# Designing a nanobody against a clostridial XRE family regulator

The surface that this nanobody covers is part helix and part loop, with hydrophobic side chains, exposed backbone and several charges. It belongs to an XRE family transcriptional regulator from Clostridia, of which the sequence here may be a single domain.

Target: MKNKLKEIRKSLNMTGVELAKKVGVSHSLIYMIEGGYRNPSMKLAKKIAKTLGKSLDEIFFDDICHETLLKSNETA

Starting nanobody: QVQLVESGGGLVQAGGSLRLSCTASGRTSSIEVVAWFRQAPGKERDRVSAIYFDDNSTWYHDSVKGRFTISRDNAKNTVYLQMNSLKPEDTAVYYCAAWALDPDNPYFMDEYWGQGTQVTVSS

Predicted starting complex, target first:
């Protein structure tokens, strides 16, 4: 599944290694998610979103252009 | 191993209503998210609505808020999209997708898609 994790992480000046450390997973796991090879579980996706201060829908589940990227039930 | 079957598409006049159904089979207890997408000719596939199974919270694209309602019937393993006040710009193939937890790796979900159902809204 296509996602914006890498884009958003980089916009916050955070390395993949730093994100992995903050989330408590290997950086190879972060890279697999960023590359679209694996989809994170809801539990992991929510933890990543919280760590980045972004909504789940901003980072994940965005298969559409920018005009359709919107918050929803971001109540993490 | 999740299979999804959409139904309920068709031709309807503007202002009308349709209800789409997405019925899941297989390892349905592992499903964490179901979403509806649509793709109009010459356009990218857009996310329309989603329902998150952990807290039953919902998400809607701004273009459908107030007109579309996503809901779930646990007994039938079915997710519905009630589409009211339909407009010609809602014309698209509608797809349901599900994300189900990988039983061997709790960090990941696998993605499953239905075949799509055509919705055509005439003016």
């Amino acid at each position: 599944m296509k996602n914006k994790l890498k884009e958003i992480r980089k916009s916050l000046n955070m390395t993949g290694v730093e994100l992995a450390k903050k989330v408590g997973v290997s950086h190879s796991l972060i890279y697999m998610i960023e590359g679209g090879y694996r989809n994170p579980s809801m539990k992991l996706a929510k933890k990543i979103a919280k760590t980045l201060g972004k909504s789940l829908d901003e980072i994940f589940f965005d298969d559409i252009c920018h005009e359709t990227l919107l918050k929803s039930n971001e109540t993490a | 191993q999740v299979q999804l079957v959409e139904s309920g598409g068709g031709l309807v006049q503007a202002g009308g209503s349709l209800r789409l159904s997405c019925t899941a089979s297989g390892r349905t207890s592992s499903i964490e998210v179901v979403a509806w997408f649509r793709q109009a000719p010459g356009k990218e596939r857009d996310r329309v609505s989603a329902i998150y199974f952990d807290d039953n919270s919902t998400w809607y694209h701004d273009s459908v808020k107030g007109r579309f309602t996503i809901s779930r019937d646990n007994a039938k393993n079915t997710v519905y999209l009630q589409m009211n006040s339909l407009k010609p710009e809602d014309t698209a193939v509608y797809y349901c997708a599900a994300w189900a937890l990988d039983p061997d790796n709790p960090y990941f979900m696998d993605e499953y898609w239905g075949q799509g159902t055509q919705v055509t809204v005439s003016s």

Structures and outcomes alike are computed rather than measured, with each effect drawn from a comparison of predicted interfaces. Residues are numbered sequentially along each chain, without an antibody numbering scheme. Each step edits the best design so far, called the parent.

## The CDR3 contacts

Does binding get worse or better when the binder's Phe108 changes to Trp? Worse, by prediction. In the parent, this CDR3 ring rests against the target's Leu29, Met32, Ile33 and Arg38, a mostly hydrophobic patch. The variant cannot be placed on the target with confidence, so its contacts are unknown. Trp is hydrophobic too, but its double ring may be too bulky here.

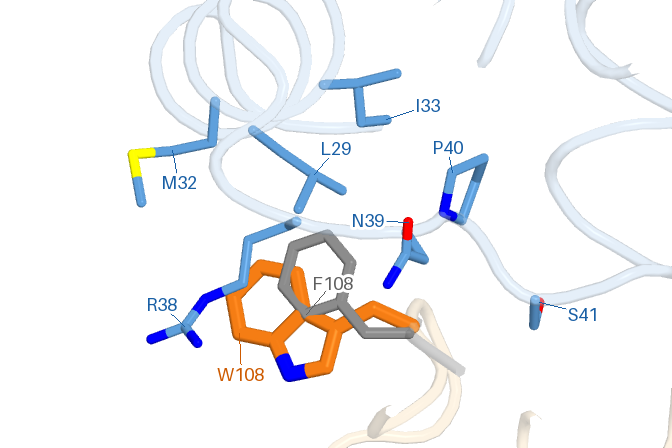
Phe108 to Trp near the target's Leu29, Met32, Ile33 and Arg38, with the old side chain gray, the new one orange and target residues blue. The close-ups each come from a single predicted structure, whose polar contacts are dashed; the text counts only contacts that most of the models share.

Is the Phe108 to His variant a stronger or weaker binder than the parent? Much weaker in the prediction, again with no reliable placement. His is closer to Phe in size, but its polar nitrogens would face hydrocarbon. The patch seems to need the right chemistry as well as the right shape.

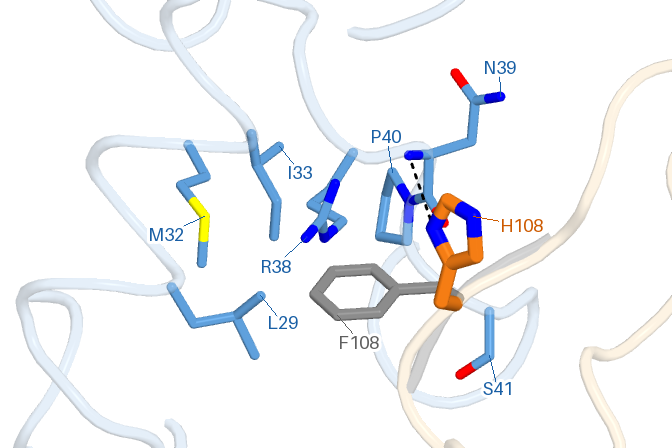
Phe108 to His, with the target's Leu29, Met32, Ile33 and Arg38.

Suppose Pro106 to Ser is introduced nearby in CDR3. What happens to binding? Probably little change at all. The binder shifts on the target, yet Ser keeps the hydrogen bond that the Pro backbone makes to the target's Ser41. A backbone contact can survive a change of side chain, which may explain the tolerance. The parent stays.

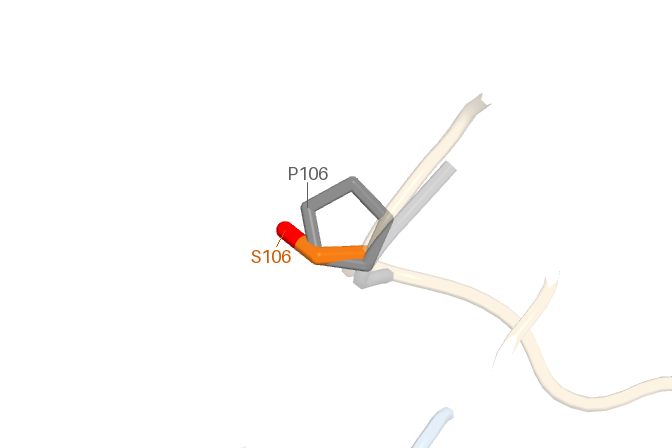
Pro106 to Ser, with no target residue close enough to be drawn.

## Around the target's Met42 and the neighboring patch

Does Glu32 to Val, in the binder's CDR1, make binding worse or better? Far worse, most likely. Glu32 lies against the target's Met42 and hydrogen bonds to its backbone. Val is shorter and has no side-chain group to make that bond, a plausible reason why the variant finds no dependable position.

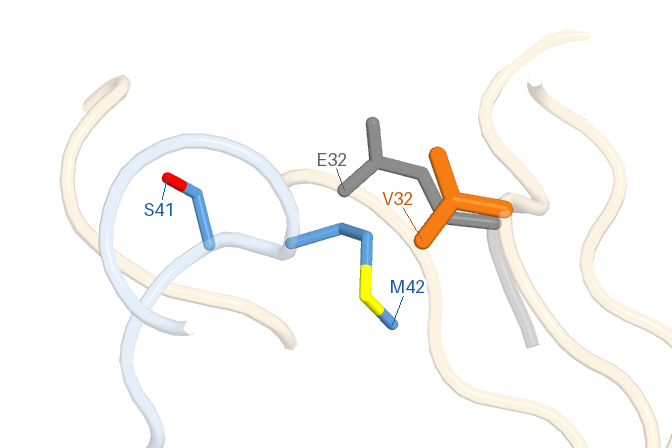
Glu32 to Val, with the target's Ser41 and Met42.

With Tyr52 to Asp, Thr58 to Pro and Phe108 to Met, is the binder stronger or weaker? Much weaker, as modelled, and its placement is uncertain. In CDR2, Tyr52 covers the target's Met42, while Thr58 has no consistent contact. Asp puts a charge beside a hydrophobic side chain, Pro constrains the backbone, and Met replaces the flat ring at 108 with a flexible chain. Any of these could contribute.

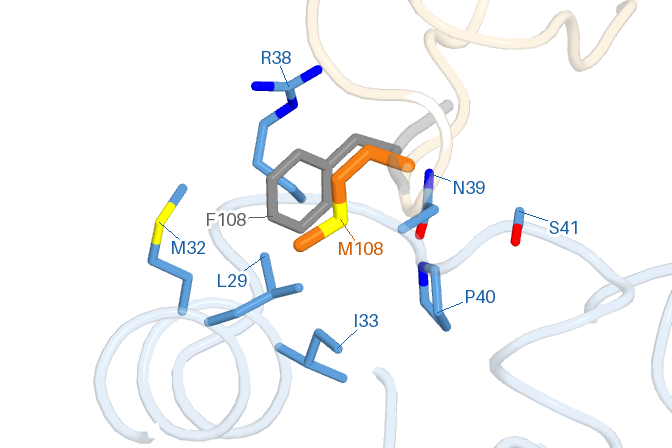
Phe108 to Met, with the target's Leu29, Met32, Ile33 and Arg38.

What happens if the binder takes Asp54 to Asn, Ser57 to Arg and Leu101 to His together? Binding would probably weaken. Asp54 in CDR2 forms a salt bridge with the target's Lys46, which neutral Asn cannot reproduce. Ser57 has no regular partner, and Leu101 in CDR3 only grazes the target's Ser41. Losing the charge pair is a reasonable suspect, but the edits come together and yield no trustworthy complex.

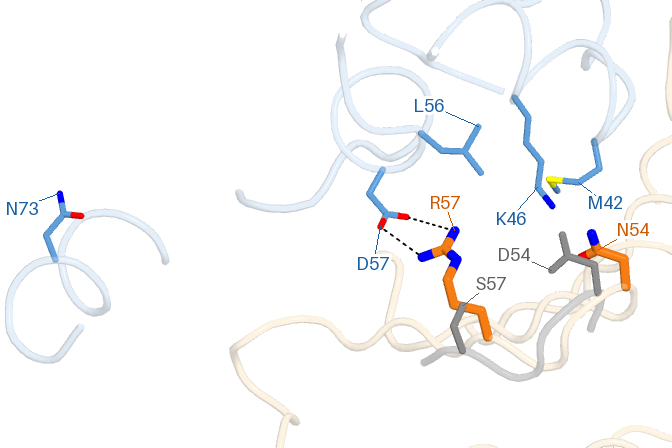
Asp54 to Asn and Ser57 to Arg, with the target's Met42, Lys46, Leu56 and Asp57.

Is binding worse or better after Asp54 to Gly and Phe108 to Leu? Far worse, the prediction says, with no clear binding position. Gly removes the acid that pairs with the target's Lys46, and Leu offers the hydrophobic patch a smaller, branched side chain. With both contacts altered, this step cannot show whether Leu alone would serve.

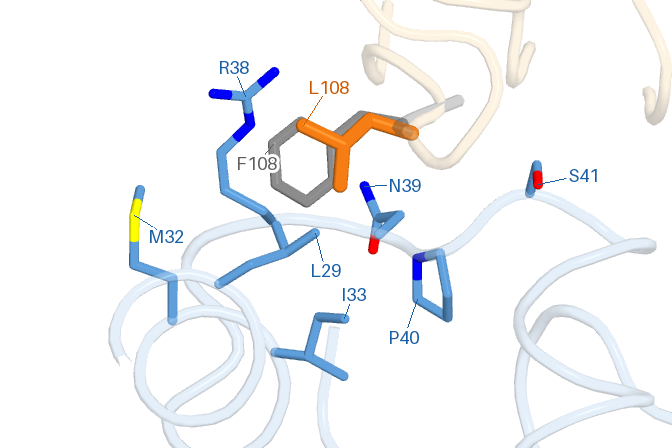
Phe108 to Leu, with the target's Leu29, Met32, Ile33 and Arg38.

Does Tyr107 to Trp, in CDR3, give a stronger or weaker binder? Neither, as it is predicted to be about on par with the parent. The binder moves, but Trp still lies against the target's Val25, Leu29 and Leu44 and keeps the backbone-to-backbone hydrogen bond with Ser41. This site appears more accommodating than the one beside it at 108. The edit is not carried forward.

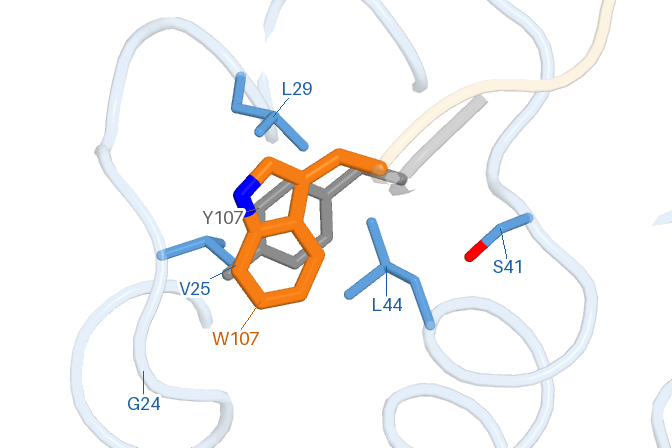
Tyr107 to Trp, with the target's Val25, Leu29, Ser41 and Leu44.

Suppose the binder receives Val34 to Met and Phe108 to Gly. What becomes of binding? It is expected to weaken sharply, and no convincing complex emerges. Val34 in CDR1 makes no lasting target contact. Gly108 has no side chain to cover the target's Leu29, Met32 and Ile33, making it the likelier cause, though Met34 is not tested separately.

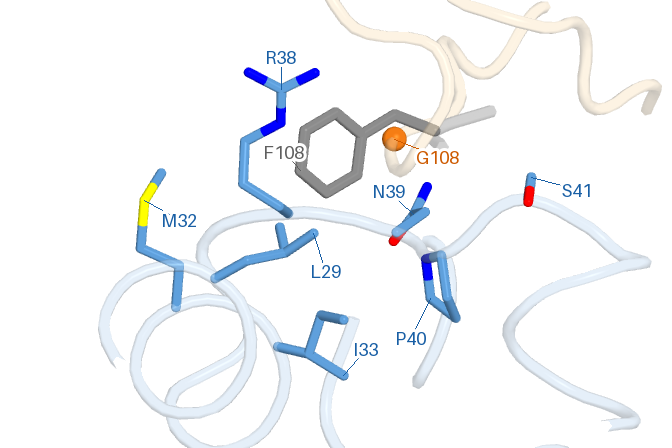
Phe108 to Gly, with the target's Leu29, Met32, Ile33 and Arg38.

Do Glu32 to Tyr, Tyr107 to Ser and Phe108 to Glu make binding worse or better? Far worse, in all likelihood, and the new contacts cannot be read reliably. The edits remove the acid at the target's Met42 backbone and both CDR3 rings from their hydrophobic partners. Glu108 might in principle pair with the target's Arg38, but it would also bring a charge up to Leu29 and Ile33.

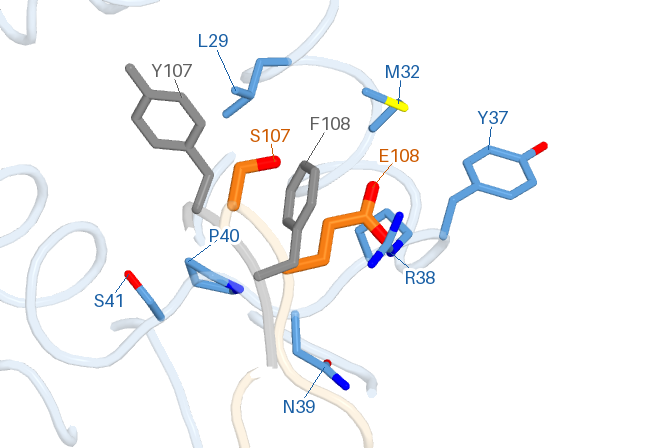
Tyr107 to Ser and Phe108 to Glu, laid onto the parent's pose, with the target's Leu29, Met32, Arg38 and Ser41.

Is a binder with Glu32 to Asp, Tyr52 to Phe and Asp110 to Gly stronger or weaker? Much weaker, by computation, with its position unresolved. Asp32 keeps the charge but may fall short of the target's Met42 backbone. Phe52 keeps the ring that meets Met42. Asp110 has no stable target contact, although Gly there could loosen CDR3. The loss cannot be assigned to any one edit.

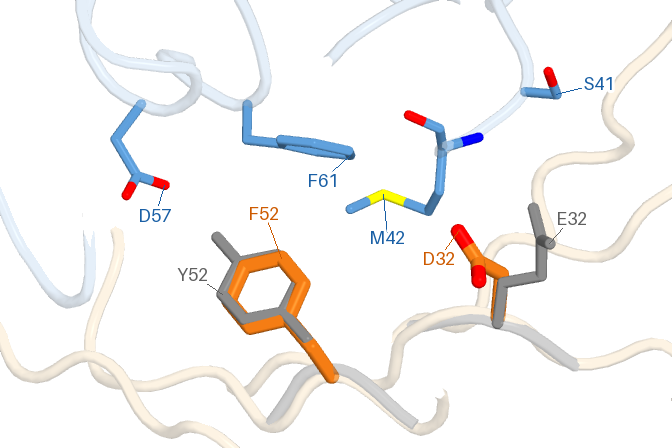
Tyr52 to Phe and Glu32 to Asp, laid onto the parent's pose, with the target's Ser41, Met42, Asp57 and Phe61.

What would Glu32 to Arg do by itself? It would probably weaken binding greatly, and the variant has no secure placement. Arg is long enough to reach the target's Met42, but it reverses the charge and donates hydrogen bonds where Glu accepts them. Together with the Val result, this suggests that the position needs an acceptor.

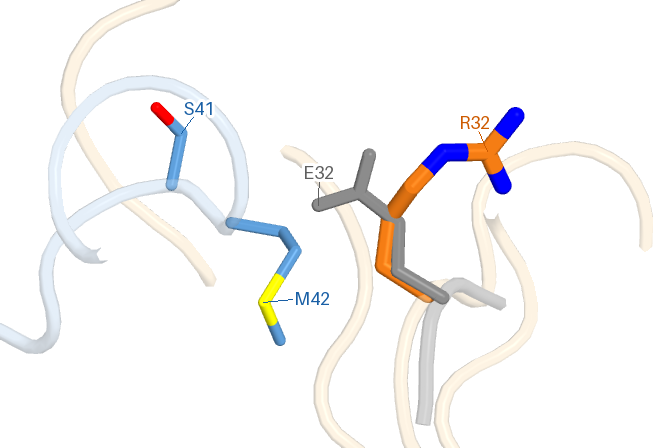
Glu32 to Arg, with the target's Ser41 and Met42.

Does binding get worse or better with Tyr52 to Leu, Leu101 to Ile and Tyr107 to Gly? Far worse, as predicted, and the complex is poorly defined. Leu52 offers the target's Met42 less surface, Ile101 alters a marginal contact with Ser41, and Gly107 leaves no side chain for Val25, Leu29 and Leu44. The combined loss of hydrophobic contact may be responsible.

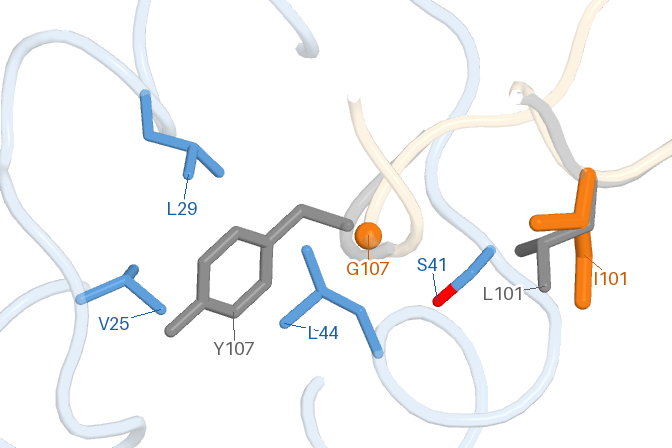
Tyr107 to Gly and Leu101 to Ile, laid onto the parent's pose, with the target's Val25, Leu29, Ser41 and Leu44.

Are Leu101 to Val and Phe108 to Asn a route to a stronger or weaker binder? A much weaker one, in the prediction, without a credible binding position. Val shortens a residue that hardly meets the target, while Asn sets a small polar amide against the hydrophobic patch. The second edit echoes His108, although it is not isolated here. The starting design remains the parent.

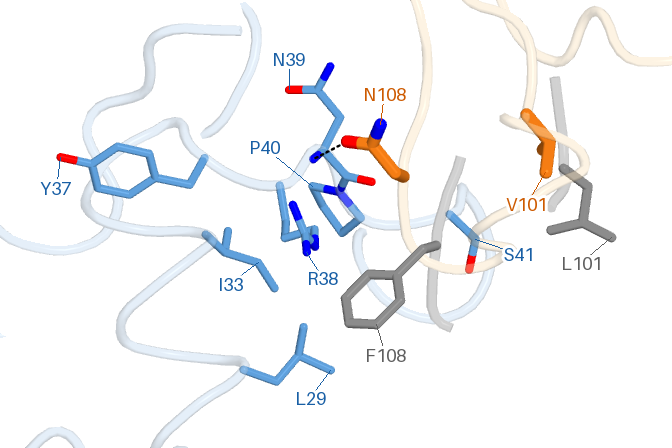
Phe108 to Asn and Leu101 to Val, with the target's Leu29, Ile33, Arg38 and Asn39.

## The CDR2 flank and the CDR3 backbone

Suppose Asp54 to Glu, Trp59 to Arg and Tyr107 to Phe are introduced. What happens to binding? It would likely improve, and this variant becomes the parent. Glu54 preserves the salt bridge with the target's Lys46, and Phe107 retains the contacts of Tyr without its hydroxyl. In CDR2, Trp59 has no steady partner, whereas Arg59 lies against the target's Asp57 and forms a salt bridge with it. The binder shifts, and its Tyr52 gains contact with the target's Leu56. The new charge pair is an attractive explanation, but the gain belongs to the three edits together.

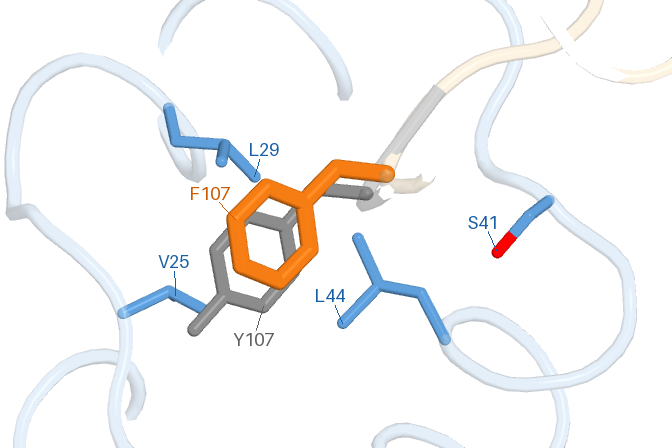
Tyr107 to Phe, with the target's Val25, Leu29, Ser41 and Leu44.

Is binding worse or better with Phe107 to Leu? Most likely neither. Leu keeps the backbone bond to the target's Ser41 and still touches Leu44, but loses Val25 and Leu29. The binder's Pro106 also loses its bond to Ser41. The contacts do not explain why these losses cost so little, though evidently a ring is not required at 107. The parent keeps Phe.

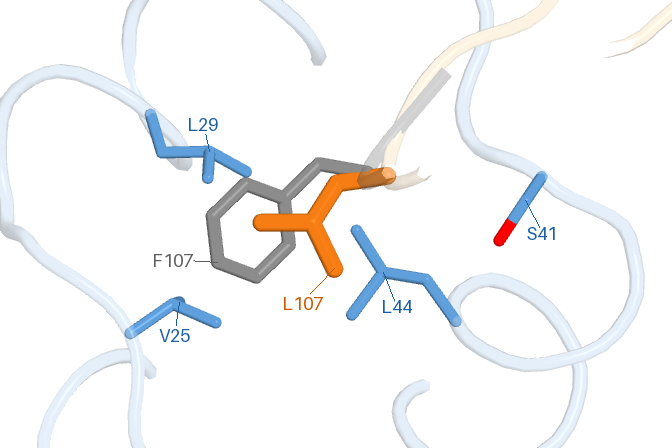
Phe107 to Leu, with the target's Val25, Leu29, Ser41 and Leu44.

Do Thr58 to Ala and Pro106 to Lys make a stronger or weaker binder than the parent? Stronger, as computed, so both are carried forward. Ala58 just brushes the target's Cys65, and Lys106 keeps the backbone bond to Ser41. More changes elsewhere as the binder shifts: its framework Arg47 gains packing and a salt bridge with the target's Asp63, and its Arg59 meets Ile64. The benefit may come from this repositioning, but which edit drives it is unknown.

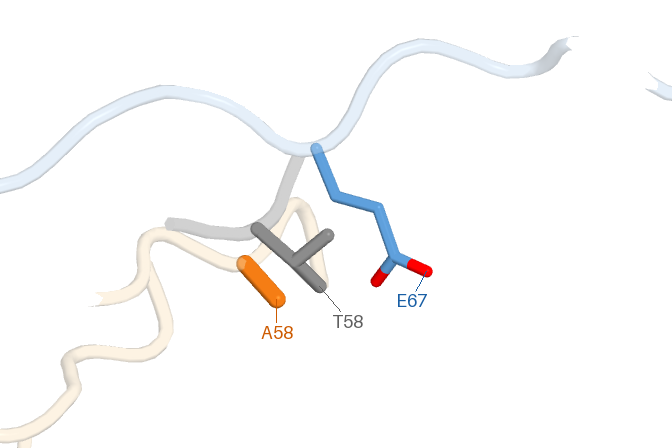
Thr58 to Ala, with the target's Glu67.

What happens if Tyr52 to Phe is made alone in this parent? Binding is expected to improve, and the edit is kept. By now Tyr52 touches the target's Met42, Leu56 and Phe61 and hydrogen bonds to Asp57. Phe holds on to Met42 and Phe61, while the hydrogen bond and the Leu56 contact drop out. The contacts alone do not explain the gain, but a hydroxyl may be costly to bury in such hydrophobic surroundings. This edit also appears earlier, alongside Asp32 and Gly110, so a set that fares badly can contain an edit that helps in another setting.

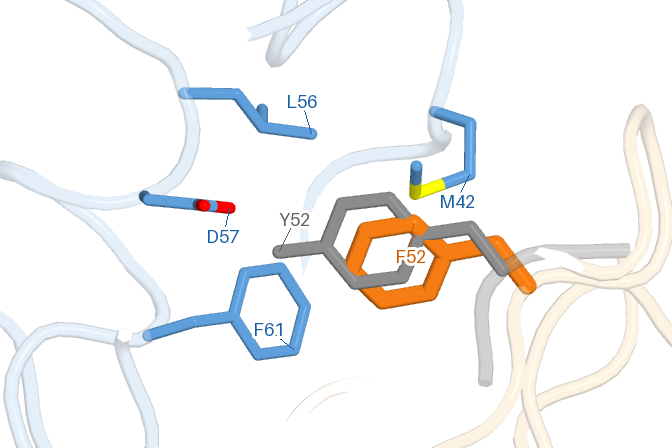
Tyr52 to Phe, with the target's Met42, Leu56, Asp57 and Phe61.

Does Met109 to Asn, in CDR3, make binding worse or better? Better, most likely, and it too is kept. Met109 rests on the target's Pro40 and Ser41 and makes a backbone-to-backbone hydrogen bond with Asn39. Asn retains that bond and gives up the packing. No new contact at this position accounts for the improvement, though a smaller polar residue may sit more comfortably beside the target's loop.

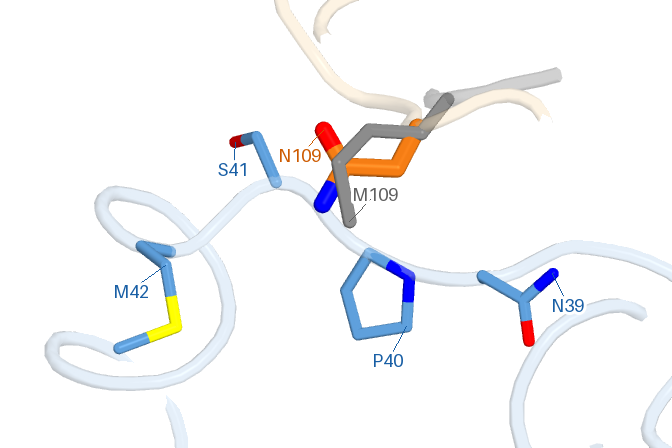
Met109 to Asn, with the target's Asn39, Pro40, Ser41 and Met42.

## The interface as a whole

The best design carries Tyr52 to Phe, Asp54 to Glu, Thr58 to Ala, Trp59 to Arg, Pro106 to Lys, Tyr107 to Phe and Met109 to Asn. It is predicted to bind far better than the start, and its interface is modelled with confidence.

Final nanobody: QVQLVESGGGLVQAGGSLRLSCTASGRTSSIEVVAWFRQAPGKERDRVSAIFFEDNSARYHDSVKGRFTISRDNAKNTVYLQMNSLKPEDTAVYYCAAWALDPDNKFFNDEYWGQGTQVTVSS

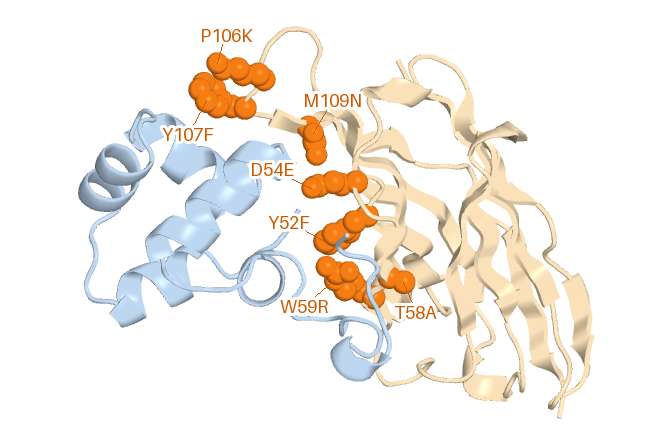
The final complex, with the target pale blue, the binder pale orange and the side chains that differ from the start as orange spheres.

The predictions favor a binder that covers the target's hydrophobic helix surface with two adjacent CDR3 side chains. Phe is preferred at 108, against Leu29, Met32 and Ile33. Position 107, against Val25, Leu29 and Leu44, accepts Tyr, Trp, Phe or Leu. The backbone at 106, 107 and 109 bonds to the target's Ser41 and Asn39, and Asn is favored over Met at 109.

Around the target's Met42, they favor Glu32 for its backbone bond and Phe52, which in the final model also touches Leu56 and Phe61. The favored designs match the surrounding charges, with an acid at binder position 54 for the target's Lys46, Arg59 for its Asp57 and Arg47 for its Asp63. Binder residues 58 to 60 also run along the target's loop from Ile64 to Glu67, adding backbone bonds.

The clearest things to avoid are replacing the binder's Glu32 or Phe108, where even single edits lower predicted binding. Removing the acid at 54 or putting Ser or Gly at 107 also looks unfavorable, though that evidence comes only from combined edits.